Biochemist: The target is the signal transduction histidine-protein kinase BarA: MKVLYIDDSPLQIKLMGIFLKNNPKLELVPAQSGKEGIYKAQNEPTDIILLDMEMPEMDGEAVLKALKQSHLTSDIPVIMFTSSDEPGLEEKLVNLGAAAFLKKPHGIQALNNTITMVIDRAN

The starting antibody Fv is: VH: EVQLLESGGGLVQPGGSLRLSCAASGFTFSKYTMSWVRQAPGKGLEWVSAIGAYRGTTYYADSVKGRFTISRDNSKNTLYLQMNSLRDEDTAVYYCAKEPNVPSSKPGNDWGQGTLVTVSS VL: DIQMTQSPSSLSASVGDRVTITCQASQDISSNLNWYQQRPGKAPKLLIFEADRLYTGVPSRFSGSGSGTDFTFTISSLQPEDIATYYCQQHYGKTATFGQGTKLEIK

The two are predicted to dock like this:
């Protein structure tokens, strides 16, 4: 199962790689920008997207909108990562098509549980 | 390597039904969005329908919505198009296509050869 | 629906000529545009994806440019085997509409 992780932080991508090694069914595909992430999602098989909300130039909301408007990527579940406490943000992102959220900071069990829940909903 | 083979085309009267099949090989079928594109004789390409890889979400051109149903069977590596309430304007060669059709494979093989559907009284 | 308007509808040119085909989208589609070649009696083949990226194995005389609503496809030096109909296709939206096509003939 290929997991596309869109985050502009090389450190966060490295840490996600370490987290996902504990689940050998998952293969991490990194993207360091919103544009790179959209390109990879459109052009490579992708089973799930982990999307950081806070990125320069093209933030996570803009990436989510772009992913959900295209027939190539609209079917891919997107888990949003955010450290924001903005009121109404979760409802807004659900209305834009996000499958789930993961509040930063998070542990590896919370990550695995969220991924499993999102995959199981595809039943 | 990538091979797509359409079948099930033929002659049908207006108002009739046909089911097209597309047999896929040479790639992991379940990981790709699949689509149907048609071409009326002497005319251009018209995108008809697609079905997503993850949830099987379906998408349709307005010209076929409500009449055509796309489906897939990942255990058989087969894509289907059920066509109901057929009209003269549905006469075309129907192509099966693998999406995204950008490069990780050999050139020129992301589309099948097509199957002809003729709707005529 | 996103409409794609392709120009010209047909074109006749000599071997070695520079050929230009344009495609205009009814709304901003970013760079989500493909160019296809269809030779007579054959299935279409992808030449250019993401507006300006060359598909693997496609000769370098083919190129694409543009973003937003206006896109250009160019053959820098026309060859006899380039006789075909050329189509643009957007993949920005829920549907993936094609332009009406450009028939290219050799003089």

Structural biologist: None of these binders has been made or assayed, so structures and outcomes alike are predictions.

Biochemist: Numbering sequentially along each chain, with target residues unprefixed, what does H:V102K + L:G93N do?

Structural biologist: H:Val102 rests against Asn43, and L:Gly93 hydrogen-bonds to His71 through its backbone. Predicted binding is essentially unchanged, so the starting design remains the parent. The lysine also reaches Glu44 and Pro45, and the asparagine keeps the backbone bonds, but L:Lys94 loses its packing against Gln69, perhaps offsetting any gain.

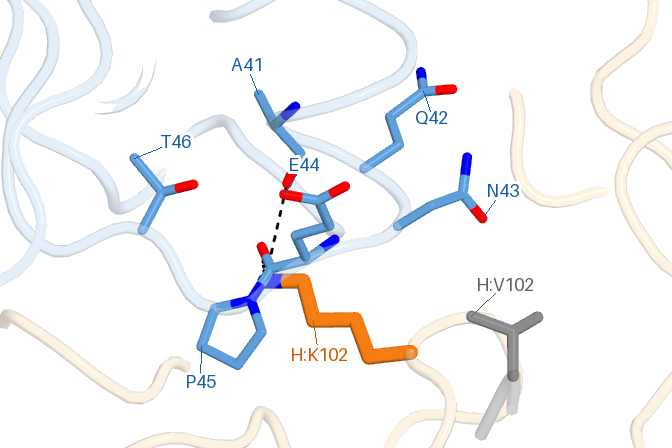
H:V102K near Asn43, Glu44 and Pro45, with the old binder overlaid on the new pose, old side chain gray, new orange and target residues blue. Here and below, any dashes link polar atoms that lie close in one sampled model; only those that persist from model to model count as bonds in the text.

Biochemist: What about H:N101Y?

Structural biologist: H:Asn101 has no stable target contact. The change leaves predicted binding about level and is set aside. The tyrosine meets Pro45, but H:Pro100 loses Gln42 and Asn43, and L:Arg53 its hydrogen bond to Tyr39, suggesting an even trade.

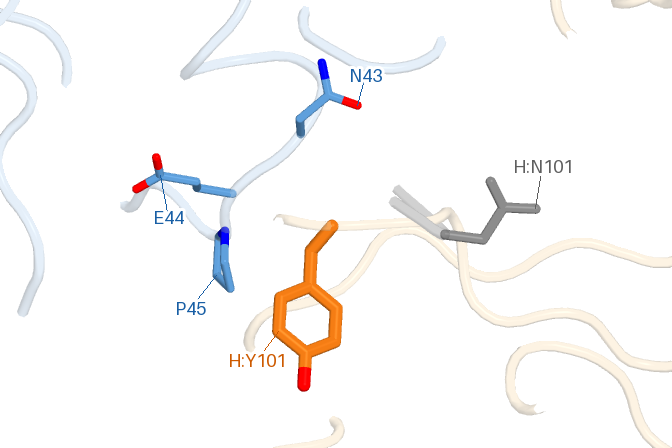
H:N101Y beside Asn43, Glu44 and Pro45, with the old binder overlaid.

Biochemist: And H:Y54L + H:P100L?

Structural biologist: H:Tyr54 lies against Asp75, Pro77 and Ala122, hydrogen-bonding to Asp75 and the Val118 backbone, while H:Pro100 contacts Gln42 and Asn43. The pair is predicted to diminish binding sharply. No reliable complex emerges, though losing proline's rigidity might loosen CDR-H3.

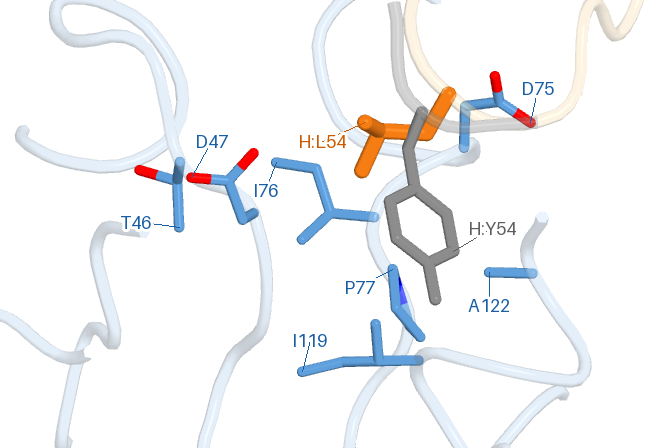
H:Y54L among Asp75, Pro77 and Ala122.

Biochemist: How does H:R55K + L:G93Y + L:T95L fare?

Structural biologist: H:Arg55 meets Asp75 through packing and a backbone hydrogen bond; L:Gly93 bonds to His71, which L:Thr95 grazes. This candidate is predicted to diminish binding greatly. Added bulk may crowd His71, but without a dependable structure that is conjecture.

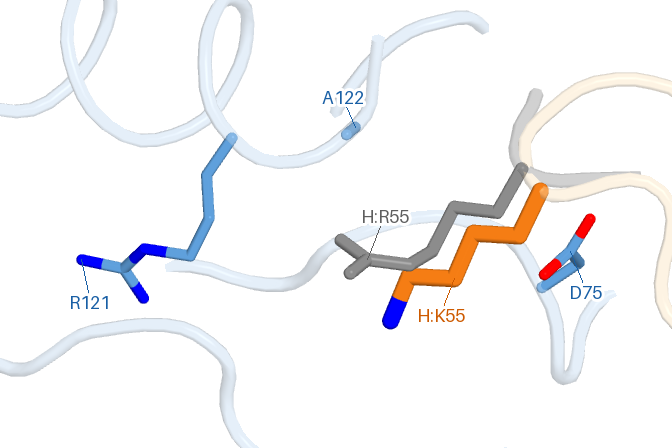
H:R55K near Asp75, Arg121 and Ala122.

Biochemist: What happens with H:T57F?

Structural biologist: H:Thr57, in CDR-H2, hydrogen-bonds to Asp75. Predicted binding holds roughly steady, and the parent stays. Phenylalanine leans on Asp75 instead, so packing may compensate for the missing hydroxyl.

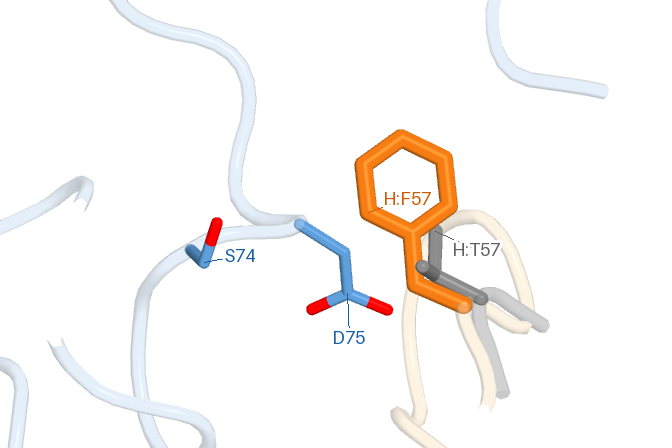
H:T57F beside Ser74 and Asp75.

Biochemist: And H:Y32Q + L:A96H?

Structural biologist: H:Tyr32 sits against Pro45, and L:Ala96 just brushes His71. Together the changes are predicted to diminish binding severely, leaving no trustworthy pose. Glutamine gives up a ring suited to packing against proline, and histidine may not fit beside His71.

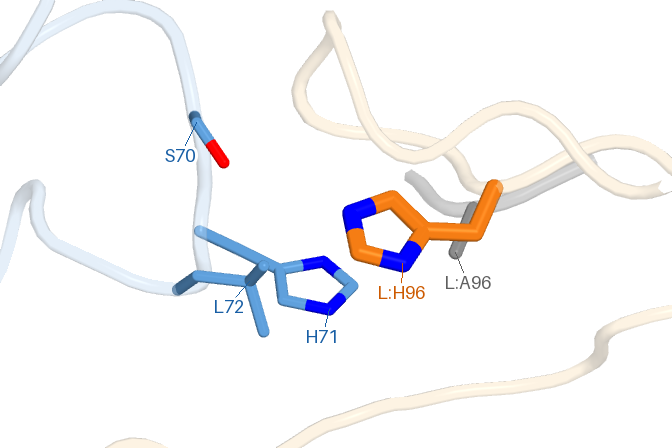
L:A96H near Ser70, His71 and Leu72.

Biochemist: What of H:Y32K + L:N32R?

Structural biologist: That replaces the same Pro45 contact, along with L:Asn32, which lightly touches Gln42. Predicted binding is greatly diminished. The complex is uncertain, but partly burying two positive charges could be costly.

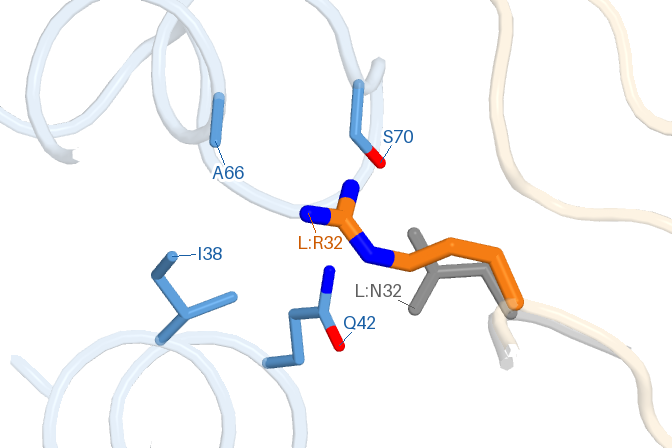
L:N32R among Ile38, Gln42, Ala66 and Ser70.

Biochemist: How about H:G52I + L:F49Y + L:T95K?

Structural biologist: H:Gly52 skims Asp75, the framework residue L:Phe49 presses on Tyr39, and L:Thr95 grazes His71. The trio is predicted to diminish binding steeply, with no credible placement. Isoleucine might disturb the loop holding Asp75, although its effect is not isolated.

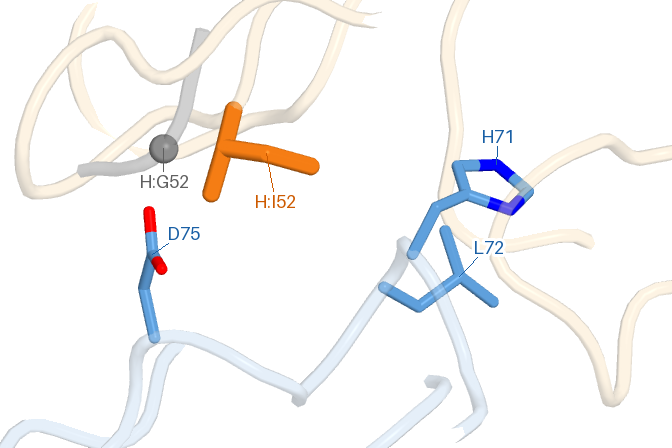
H:G52I near His71, Leu72 and Asp75.

Biochemist: And H:Y54W + L:Y92W + L:G93N?

Structural biologist: H:Tyr54 covers Asp75, Pro77 and Ala122; L:Tyr92 packs against and hydrogen-bonds to Gln69; L:Gly93 bonds to His71. Modelled binding is heavily diminished, and the pose is unresolved. Since L:G93N was tolerated earlier, the bulky tryptophans are likelier causes.

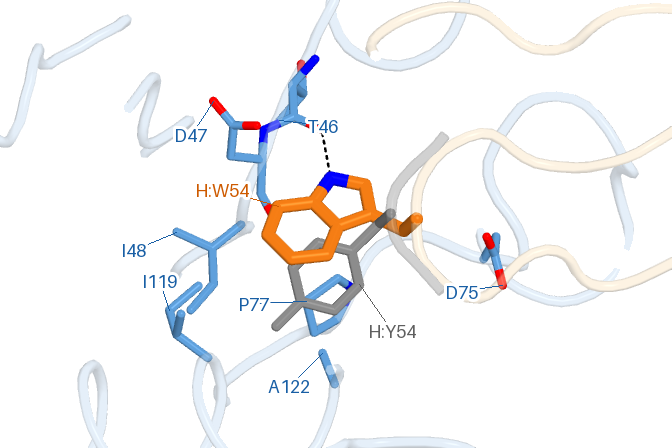
H:Y54W among Asp47, Asp75, Pro77 and Ala122.

Biochemist: What does H:E99H + H:N101Y + L:S30D do?

Structural biologist: H:Glu99 hydrogen-bonds to His71 and contacts Leu72; neither H:Asn101 nor L:Ser30 has a steady partner. This candidate is predicted to boost binding and becomes the parent.

H:His99 keeps Leu72 and bonds to the Gln42 backbone, H:Tyr101 spreads across Asn43, Glu44 and Pro45, and L:Asp30 brushes Lys35. H:Val102 gains a backbone-to-backbone bond with Asn43, although H:Tyr32, H:Arg55 and H:Pro100 lose packing on Pro45, Asp75 and Gln42, respectively. Because H:N101Y alone was neutral, the two CDR-H3 changes may cooperate to seat the loop.

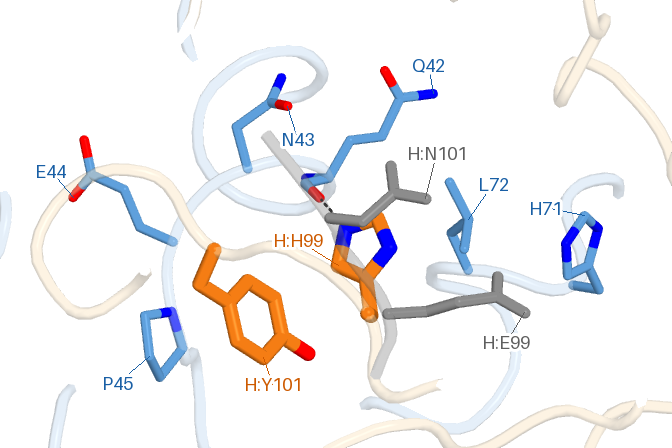
H:E99H + H:N101Y with Gln42 through Pro45, His71 and Leu72.

Biochemist: From that parent, what about L:D30S + L:H91D?

Structural biologist: L:Asp30 only grazes Lys35, while L:His91 rests on Leu72. Predicted binding hardly moves, so the parent is retained. The restored serine has no steady contact, L:Asp91 still meets Leu72, and L:Asn32 loses a hydrogen bond it makes to Gln42 in the parent. This suggests L:Asp30 contributes little.

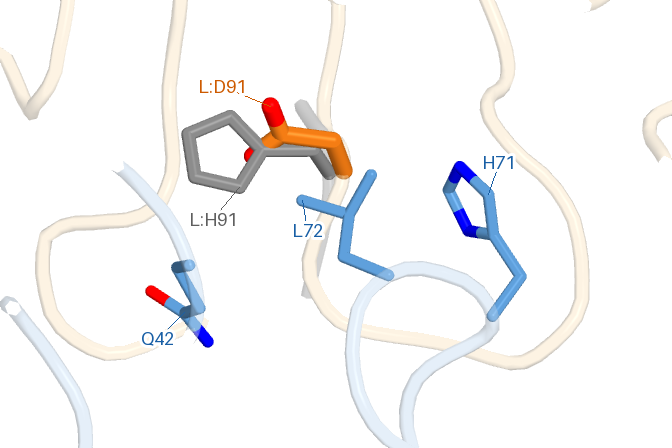
L:H91D beside Gln42, His71 and Leu72.

Biochemist: And L:H91M + L:Y92I?

Structural biologist: L:His91 contacts Leu72, and L:Tyr92 both packs and hydrogen-bonds with Gln69. These changes are predicted to diminish binding. Methionine keeps Leu72, but isoleucine scarcely reaches Gln69 and Ser70. Hydrogen bonds from L:Asn32 to Gln42 and L:Glu50 to Asn43 also disappear. The losses probably outweigh H:Arg55 regaining its Asp75 packing and H:Tyr59 bonding to Ser74.

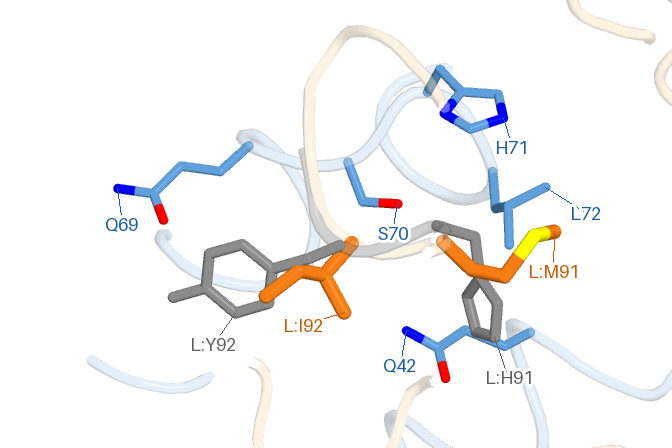
L:H91M + L:Y92I near Gln69, Ser70 and Leu72.

Biochemist: How does H:T33E + H:G52T fare?

Structural biologist: H:Thr33 and H:Gly52 make glancing contacts with Leu72 and Asp75, respectively. The pair is predicted to diminish binding drastically, giving no reliable complex. Both candidates replacing H:Gly52 fare badly, hinting that space there is tight, though a charge beside Leu72 could also hurt.

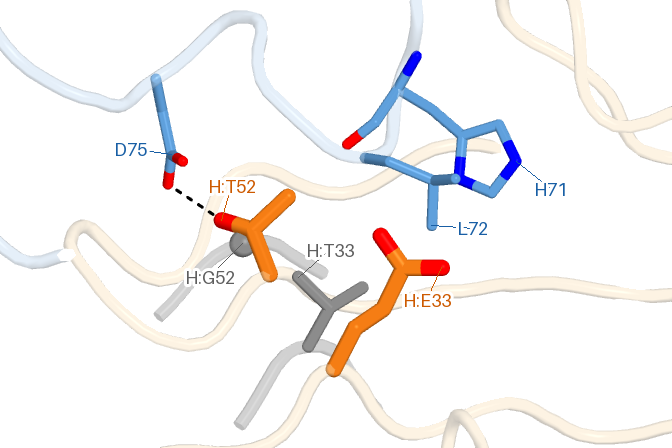
H:T33E + H:G52T near His71, Leu72 and Asp75.

Biochemist: What happens with L:N32W + L:H91Y?

Structural biologist: L:Asn32 hydrogen-bonds to Gln42, and L:His91 lies against Leu72. A boost in binding is predicted, and both changes carry forward. Tryptophan spans Ile38, Gln42 and Ser70, while tyrosine keeps Leu72 and bonds to Ser70 through its backbone. H:Tyr54 picks up Asp47, and L:Glu50 loses its bond to Asn43. The larger rings plausibly bury more nonpolar surface, but neither can be credited alone.

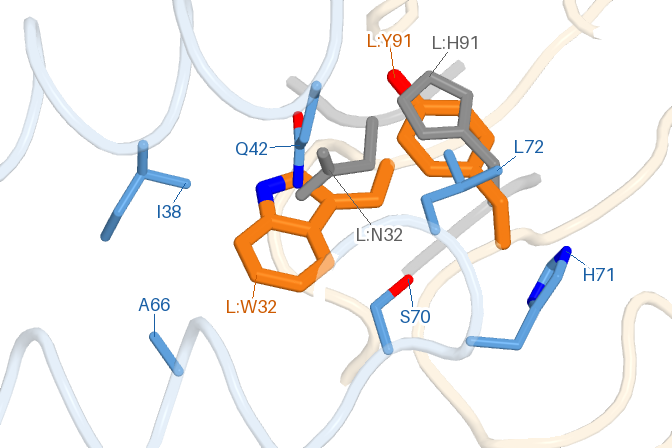
L:N32W + L:H91Y among Ile38, Gln42, Ser70 and Leu72.

Biochemist: And H:Y54V?

Structural biologist: H:Tyr54 now contacts Asp47, Asp75, Pro77 and Ala122, with a backbone bond to Asp75. Valine is predicted to boost binding and is kept. It preserves that bond and the packing on Asp47 and Pro77. Meanwhile H:Arg55 reaches Ala122 and bonds to the Asp75 backbone, and H:Thr57 settles against Asp75. The smaller side chain apparently lets its neighbors approach more closely.

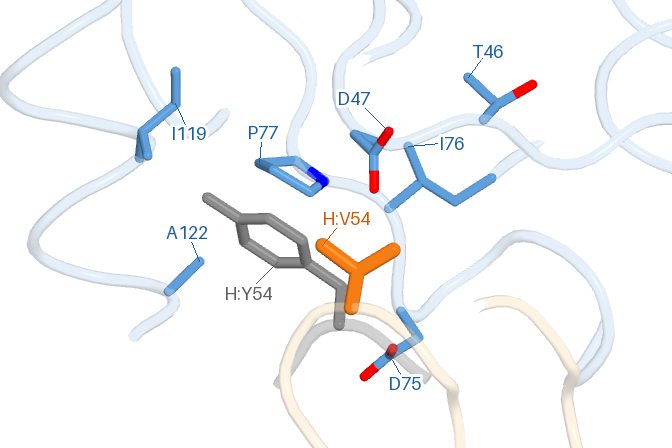
H:Y54V among Asp47, Asp75, Pro77 and Ala122.

Biochemist: Which design is best overall?

Structural biologist: The one carrying H:Y54V + H:E99H + H:N101Y + L:S30D + L:N32W + L:H91Y, a set predicted to boost binding greatly over the start, with a confidently modelled interface: VH: EVQLLESGGGLVQPGGSLRLSCAASGFTFSKYTMSWVRQAPGKGLEWVSAIGAVRGTTYYADSVKGRFTISRDNSKNTLYLQMNSLRDEDTAVYYCAKHPYVPSSKPGNDWGQGTLVTVSS VL: DIQMTQSPSSLSASVGDRVTITCQASQDIDSWLNWYQQRPGKAPKLLIFEADRLYTGVPSRFSGSGSGTDFTFTISSLQPEDIATYYCQQYYGKTATFGQGTKLEIK

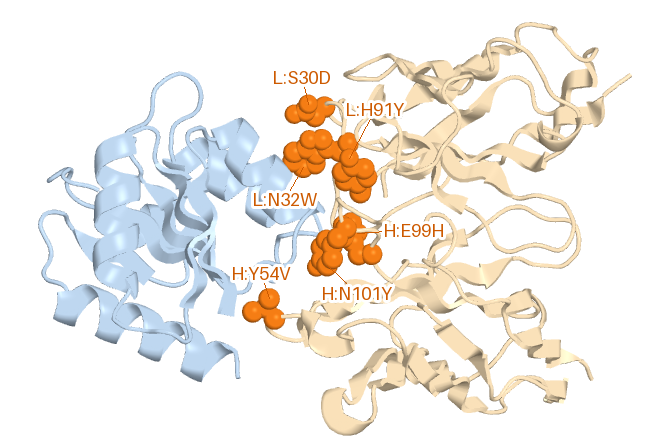
The whole final complex, with the target pale blue, the binder pale orange and changed side chains as orange spheres.

Biochemist: So what does this target want from a binder?

Structural biologist: The predictions favor engaging three patches. Asp75 takes hydrogen bonds from the backbone of H:Ala53 through H:Thr57, with compact H:Val54 against Pro77 and H:Lys31 forming a salt bridge to Asp47 nearby. Along Gln42 to Pro45, they favor hydrogen-bonding H:His99 together with aromatic H:Tyr101, supported by the H:Val102 backbone. Around Ile38, Tyr39 and Gln69 to Leu72, they favor aromatic rings, namely L:Trp32, L:Phe49, L:Tyr91, L:Tyr92 and H:Tyr59, with the L:Gly93 backbone holding His71.

They argue against enlarging H:Gly52, replacing H:Tyr32 or L:Tyr92, and adding bulk at L:Thr95 or L:Ala96. Those cautions are tentative, because each comes from candidates with several changes.